Nanobody substitutions against a DUF2190 domain-containing protein

The target was a DUF2190 domain-containing protein from Geobacteraceae, and the sequence used may represent a single domain of it. The site lay across several strands and their adjoining loops, combining nonpolar side chains, accessible backbone and charged residues. Nothing was measured in the laboratory: the structures were predicted, and each effect was judged from the computed interface.

Target sequence: MRPGNRYNYFIQGAIPRYRFVTPGTVDRSVKVAAGATAPLIGVCHDINLADGERGDIVRDAMPEIEYGGTITRGDLLTADAEGRAIAVVDPAAGTTVYYGAIAEVSGVVGDICPTFLAIGKLIGPAV

Starting nanobody (VHH), 113 residues: DVQLQASGGGSVQAGGSLRLSCVASQNANIFNYAGWYRQVPGSQRERVALIFQDFTDLAGSVEGRFTISRDNAKNSIYLQMNNLKPEDSAVYYCRALYGRFYWGQGTQVTVSS

The predicted pose of the binder on its target:
Amino acid sequence: MRPGNRYNYFIQGAIPRYRFVTPGTVDRSVKVAAGATAPLIGVCHDINLADGERGDIVRDAMPEIEYGGTITRGDLLTADAEGRAIAVVDPAAGTTVYYGAIAEVSGVVGDICPTFLAIGKLIGPAV
Amino acid sequence: DVQLQASGGGSVQAGGSLRLSCVASQNANIFNYAGWYRQVPGSQRERVALIFQDFTDLAGSVEGRFTISRDNAKNSIYLQMNNLKPEDSAVYYCRALYGRFYWGQGTQVTVSS
Repeated sequence: MRPGNRYNYFIQGAIPRYRFVTPGTVDRSVKVAAGATAPLIGVCHDINLADGERGDIVRDAMPEIEYGGTITRGDLLTADAEGRAIAVVDPAAGTTVYYGAIAEVSGVVGDICPTFLAIGKLIGPAV
Repeated sequence: DVQLQASGGGSVQAGGSLRLSCVASQNANIFNYAGWYRQVPGSQRERVALIFQDFTDLAGSVEGRFTISRDNAKNSIYLQMNNLKPEDSAVYYCRALYGRFYWGQGTQVTVSS
């Protein structure tokens, strides 16, 4: 597995290791991504990050992420309510969801697996 | 907006081969996450092949018989289908992710015994 570039951020709320993160409420801050509508910027990799401290976020390459559901290799991944990876479902018309990775291996809830970080948004059909 | 055009379907006897092509209207890295799906009447589309970066994934029912490839210079992906079986008969669709998912028009594959 190839670790990605690490970028230092202010941590808003404790972030468990192996979670997707989203921008926090102030410049250069992050918090755990809480669902598919949270914009994704990277992963809290192998170190738990404490509230109110600074910590490193992996923003590219192939970090490990904890699965929050059943994942098939090749699935496009988004965050569940706790920032774990779940498979993207096609968004409803007029909505947008964010994805952050593509699964390199299949797995089930609780597995910690390598992924290809690929951050973007997936736009549903026009209304 | 992206348009995908799938072609190469047809009728073939069991054991034969076909090669499907999918060409995109844009000259970009549109096939960075892309695949082939098939559908028989009354069923949902099922993914038979996926290509992303350096890896490919084939459905178990076609592994060893089908191969997916990409040619970025021709803005295309391909599905090489060997040792075709009657159960491979379906409408085949290509799909690509570029801001949203885009589908090609279907191309019919019919395999007779």

Numbering is sequential along each chain and follows no antibody scheme. In the starting model, the binder's CDR1 residue Y33 hydrogen-bonded to the backbone of target G74 and lay against target I102, while its framework residue R47 bonded to the backbone of target R73. In the binder's CDR2, L50 rested on target G74, F52 on target I102 and F116, and F55 on target F116, and D57 formed a salt bridge with target R73. In its CDR3, R95 paired with target D90, L97 touched target Y99, G99 and R100 met target I123, and F101 lay on target L122.

Every substitution was made in the binder. Each step was built on and compared with the parent, meaning the best design up to that point.

Step 1. F52->I, in CDR2, came out level with the parent in the prediction. The phenylalanine had spanned target I102 and F116, whereas the smaller isoleucine reached only I102. Elsewhere, binder L97 moved from target Y99 to L122, and binder W103 gained a hydrogen bond to target D90. A branched nonpolar side chain apparently served about as well as a ring, but the parent was kept.

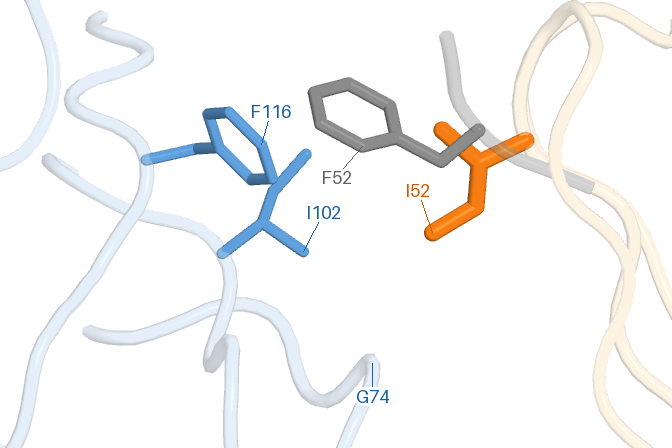
F52->I near target G74, I102 and F116, with the old side chain in gray, the new one in orange and target residues in blue. In every panel, a dashed line is a polar contact in that particular model; the text goes by what most predictions agree on, which may be fewer bonds.

Step 2. With F52->E, the design came out behind in the prediction. The phenylalanine had covered target I102 and F116, but the variant could not be placed reliably, so its contacts were unknown. A carboxylate is costly to strip of water, and these nonpolar neighbors probably offered nothing in return. The substitution was dropped.

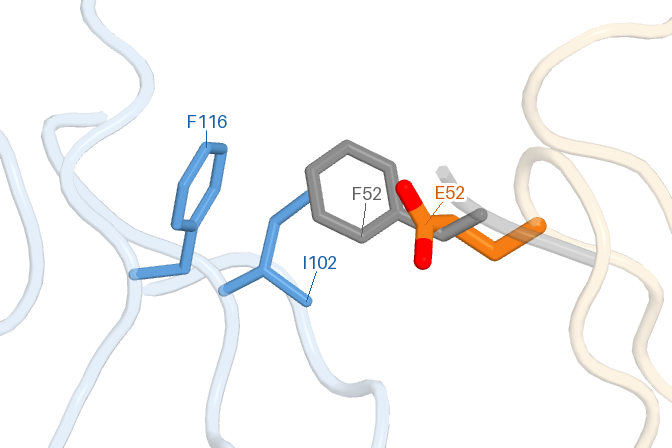
F52->E with target I102 and F116.

Step 3. F101->W, in CDR3, came out ahead in the prediction. Tryptophan preserved the contact with target L122 and added a hydrogen bond to target D90, while binder L97 also came to rest on L122. The indole ring offers both a broad nonpolar face and an NH donor, which plausibly suited a spot where a leucine lies near an aspartate. This design became the parent.

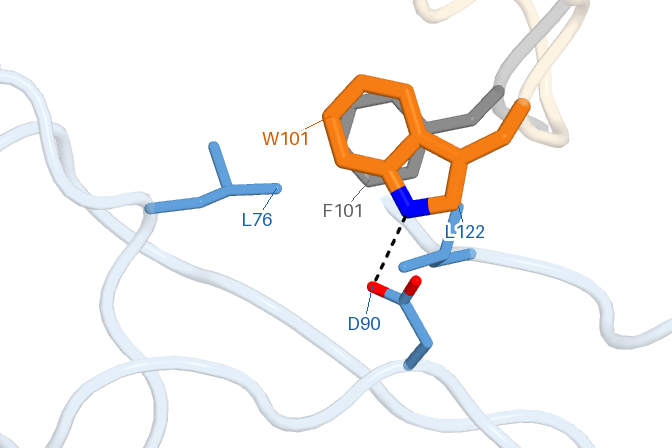
F101->W with target L76, D90 and L122.

Step 4. F52->W left the prediction essentially unchanged. In this parent the phenylalanine lay against target G74 and I102, and tryptophan kept both while extending to target R73. The position evidently had room for a larger ring but drew no benefit from it, and F52 stayed.

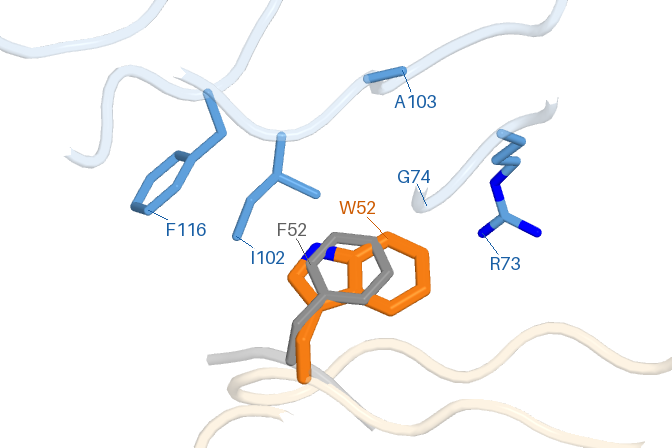
F52->W with target R73, G74, I102, A103 and F116.

Step 5. The CDR2 substitution F55->R came out ahead of the parent in the prediction. The phenylalanine had leaned on target F116; the arginine instead lay along target E104 and formed a salt bridge with it. Binder Y33 gained contact with target G74 and binder T56 made a backbone hydrogen bond with target R73, while binder L97 left target L122. Pairing with the acidic loop residue seemed to outweigh both the lost aromatic contact and the arginine's closeness to the like charge of target R73. R55 was carried forward.

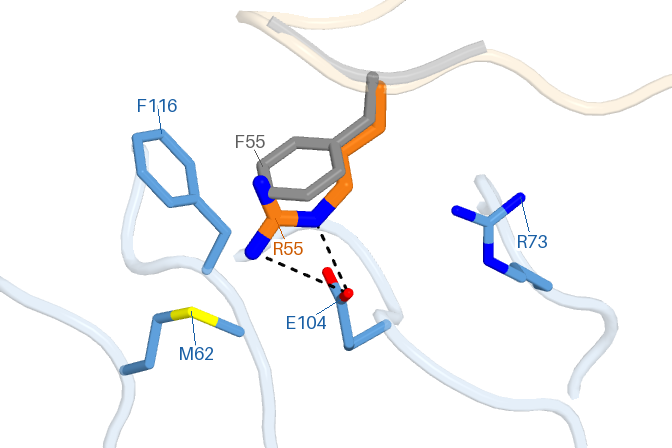
F55->R with target M62, R73, E104 and F116.

Step 6. L50->Y and D57->W in CDR2, combined with W101->I in CDR3, came out far behind in the prediction. Binder Y50 sat on target G74 as leucine had, and W57 replaced the salt bridge to target R73 with simple packing. Binder I101 touched target D90 and L122, but lacked the tryptophan's hydrogen bond to D90 and its contact with target L76. Binder Y33 and F52 also stopped packing against target G74. Losing the indole was a plausible contributor given step 3, although the substitutions could not be separated. None was retained.

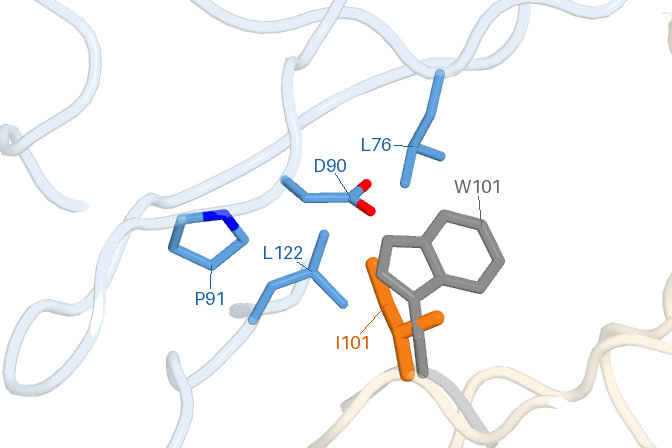
W101->I with target L76, D90, P91 and L122.

Step 7. R100->Y, in CDR3, put the design behind in the prediction. Both side chains lay against target I123 and no other contact changed, so the contacts did not explain the result. The arginine's charge or flexibility may have mattered, and it remained in place.

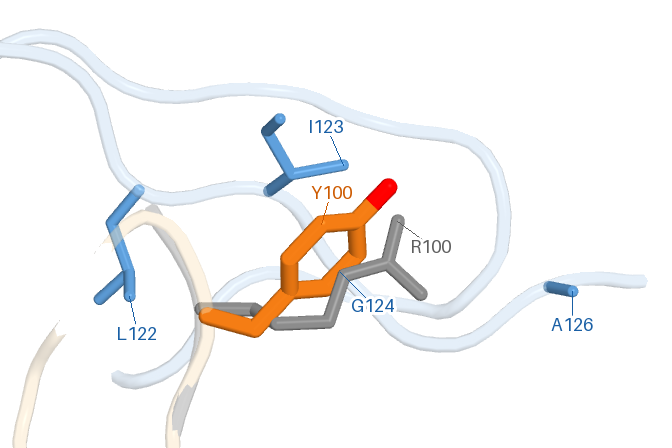
R100->Y with target L122, I123, G124 and A126.

Step 8. For L50->I, the prediction showed no appreciable difference from the parent. Isoleucine covered target G74 just as leucine had, suggesting that either aliphatic shape could fit over a residue with no side chain. The salt bridge between binder R95 and target D90 disappeared from this model without an evident overall cost. L50 was kept.

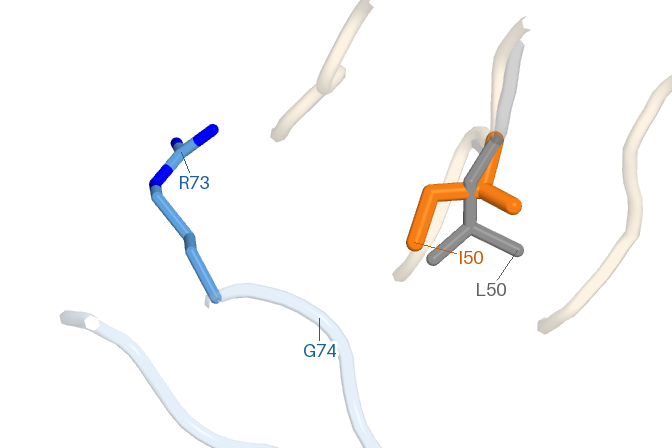
L50->I with target R73 and G74.

Step 9. Together, F52->Y in CDR2 and G99->D in CDR3 came out behind in the prediction. The tyrosine retained contact with target G74 and I102 but not R73. Binder D99 kept the glycine's backbone-to-backbone hydrogen bond with target I123, a bond that needs no particular side chain. Binder Y33 lost its packing on target G74, binder T56 lost its bond to target R73, and binder L97 gained target L122. The looser fit around target R73 and G74 may have been responsible, but neither substitution could be singled out, and both were dropped.

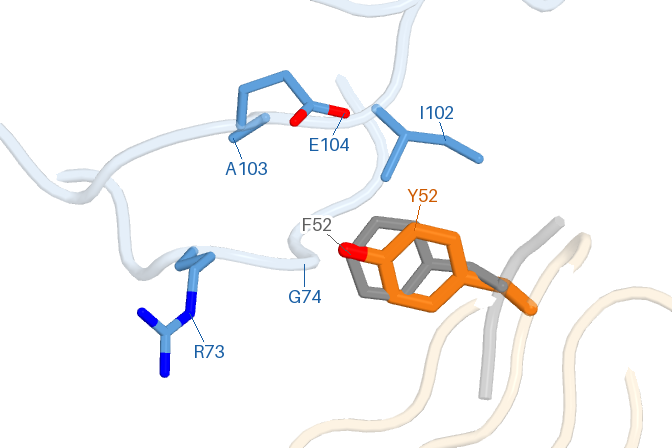
F52->Y with target R73, G74, I102, A103 and E104.

Step 10. The combination of F31->S in CDR1, D57->F in CDR2 and G99->D in CDR3 came out ahead in the prediction. Binder position 31 had no persistent target contact before or after. Binder F57 gave up the aspartate's salt bridge and lay across target R73 and G74, while binder framework residue E63 took over the pairing with R73 and binder L58 made a backbone hydrogen bond with it. Binder D99 kept its backbone bond to target I123 and now packed against it too.

Binder Y33 and F52 lost their packing on target G74, F52 reached target A118, and binder R55 was no longer close to target R73. Covering that arginine with a ring while still pairing its charge could account for the gain, though no substitution was isolated. All three entered the new parent.

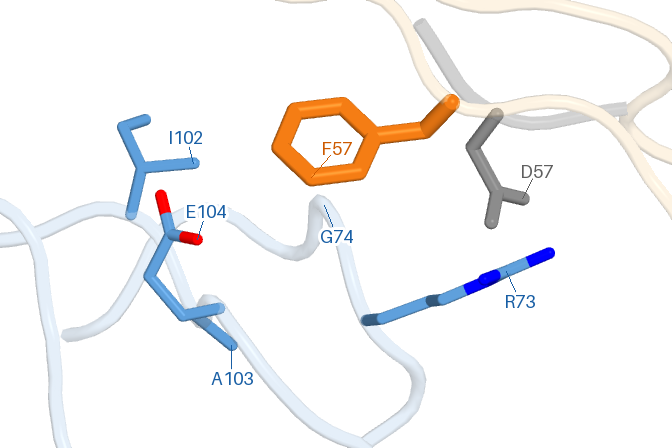
D57->F with target R73, G74, I102, A103 and E104.

Step 11. F52->Y, made alone, came out about even with the parent in the prediction. Phenylalanine had touched target I102, F116 and A118, whereas tyrosine touched only I102 and its hydroxyl found no target partner. As in steps 1 and 4, contact with I102 was preserved while the surrounding contacts varied with little consequence. The parent was unchanged.

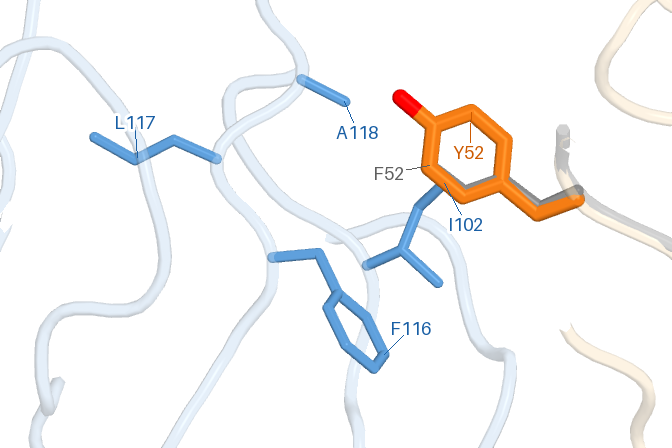
F52->Y with target I102, F116, L117 and A118.

Step 12. A34->V in CDR1, paired with F52->Y, came out ahead in the prediction. Neither alanine nor valine at binder position 34 made a lasting target contact. Binder Y52 lay on target I102 and F116, without the phenylalanine's reach to A118, and binder W101 gained contact with target L76. Because F52->Y alone had been neutral on the same parent, the gain pointed to V34, by itself or together with the tyrosine. The larger side chain may have acted indirectly, by adjusting packing within the nanobody. Both substitutions were carried forward.

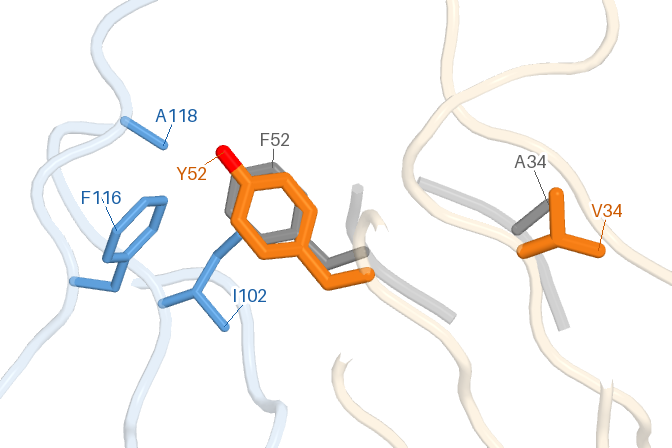
F52->Y and A34->V with target I102, F116 and A118.

Step 13. Y52->F in CDR2 with L97->F in CDR3 came out far behind in the prediction. In the parent, binder Y52 had rested on target I102 and F116, and binder L97 on target L76 and Y99. No dependable binding arrangement emerged for the variant. Phenylalanine had served at position 52 in earlier parents, so crowding by the new ring at position 97 was the likelier cause, although it was not tested alone. The pair was discarded.

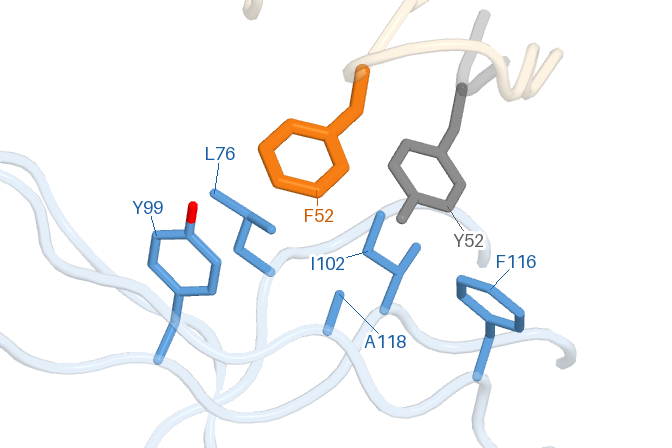
Y52->F with target L76, Y99, I102, F116 and A118.

Step 14. After Y33->E in CDR1, the design came out well behind in the prediction, by a large margin. The tyrosine had hydrogen-bonded to the backbone of target G74 and L76 while packing against L76 and I102; glutamate only grazed L76. Binder Y52 and F57 picked up contacts with target L76 and I102, respectively, but the salt bridges from binder E63 and R95 were lost, as was the contact of binder L97 with target L76. The position appeared to need a ring for the nonpolar surface and a hydroxyl for the backbone beside it. Y33 was retained.

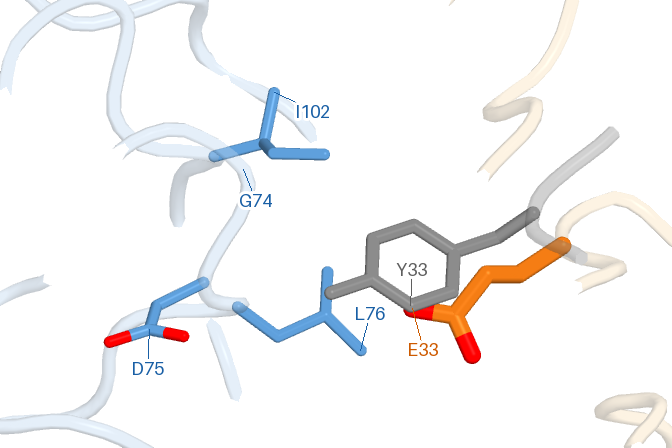
Y33->E with target G74, D75, L76 and I102.

Step 15. R95->G, in CDR3, came out far behind the parent in the prediction. The arginine's salt bridge with target D90 vanished, and glycine made no regular contact in its place. Binder Y33 and W101 lost interactions with target L76, and binder R100 lost a hydrogen bond to the backbone of target G124. The salt bridge had been absent in step 8 at no clear cost, so its loss was probably not the whole explanation. Removing the long side chain and adding backbone flexibility may also have unsettled CDR3. R95 stayed.

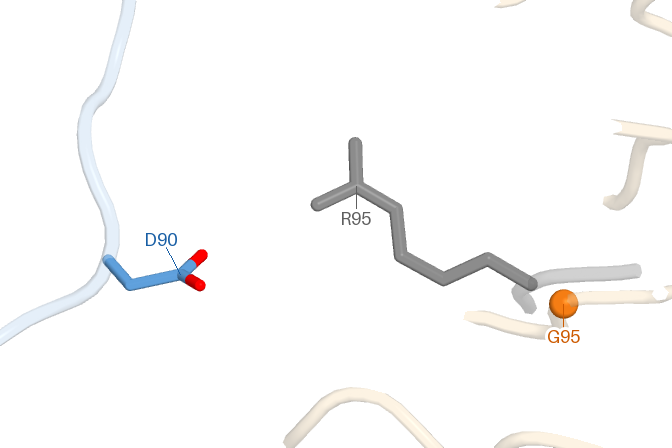
R95->G with target D90.

Step 16. F57->Q, in CDR2, came out behind in the prediction. Glutamine still lay against target R73 and exchanged the ring's packing on G74 for hydrogen bonds to the backbone of target G74 and A103. Binder Y52 also gained a hydrogen bond to target E104. However, binder E63 lost its salt bridge with target R73, binder Y33 its bond to target L76, and binder W101 its packing on target D90. The new polar bonds apparently did not make up for the ring and the arrangement around it, so F57 was kept.

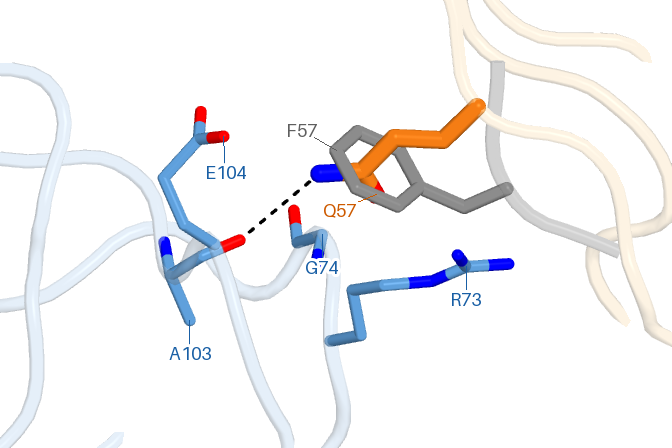
F57->Q with target R73, G74, A103 and E104.

The best design overall was that of step 12, carrying F31->S, A34->V, F52->Y, F55->R, D57->F, G99->D and F101->W. It came out far ahead of the starting nanobody in the prediction, and its interface was modelled with confidence.

Final sequence: DVQLQASGGGSVQAGGSLRLSCVASQNANISNYVGWYRQVPGSQRERVALIYQDRTFLAGSVEGRFTISRDNAKNSIYLQMNNLKPEDSAVYYCRALYDRWYWGQGTQVTVSS

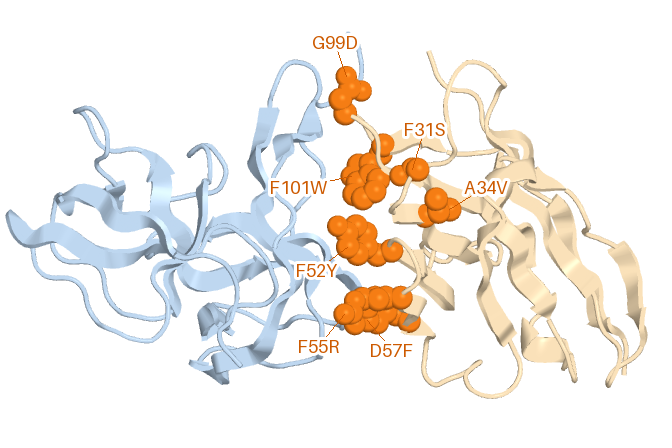
The whole final complex, with the target in pale blue, the binder in pale orange and the side chains that differ from the start as orange spheres.

The predictions favored a binder that covered the target's nonpolar strand residues and paired with the charged loops around them. Binder positions 33 and 101 were best served by aromatic side chains that could also hydrogen-bond: tyrosine against target L76, I102 and the nearby backbone, and tryptophan against target L76, L122 and D90. Arginine was favored at binder position 55, opposite target E104, and at 95, opposite target D90. Phenylalanine at binder position 57 covered target R73 and G74, with framework residues E63 and R47 forming salt bridges to target R73 and D75. In CDR3, the binder's L97 rested on target L76 and Y99, while its D99 and R100 held target I123 and G124 through packing and backbone bonds. Binder position 52 accepted several nonpolar or aromatic side chains over target I102, position 50 accepted leucine or isoleucine, and valine at 34 seemed to help from outside the interface.

The predictions disfavored glutamate at binder position 33 or 52, glycine at 95, tyrosine at 100 and glutamine at 57. A ring at 97 and isoleucine at 101 also looked worth avoiding, although each was tried only alongside other substitutions.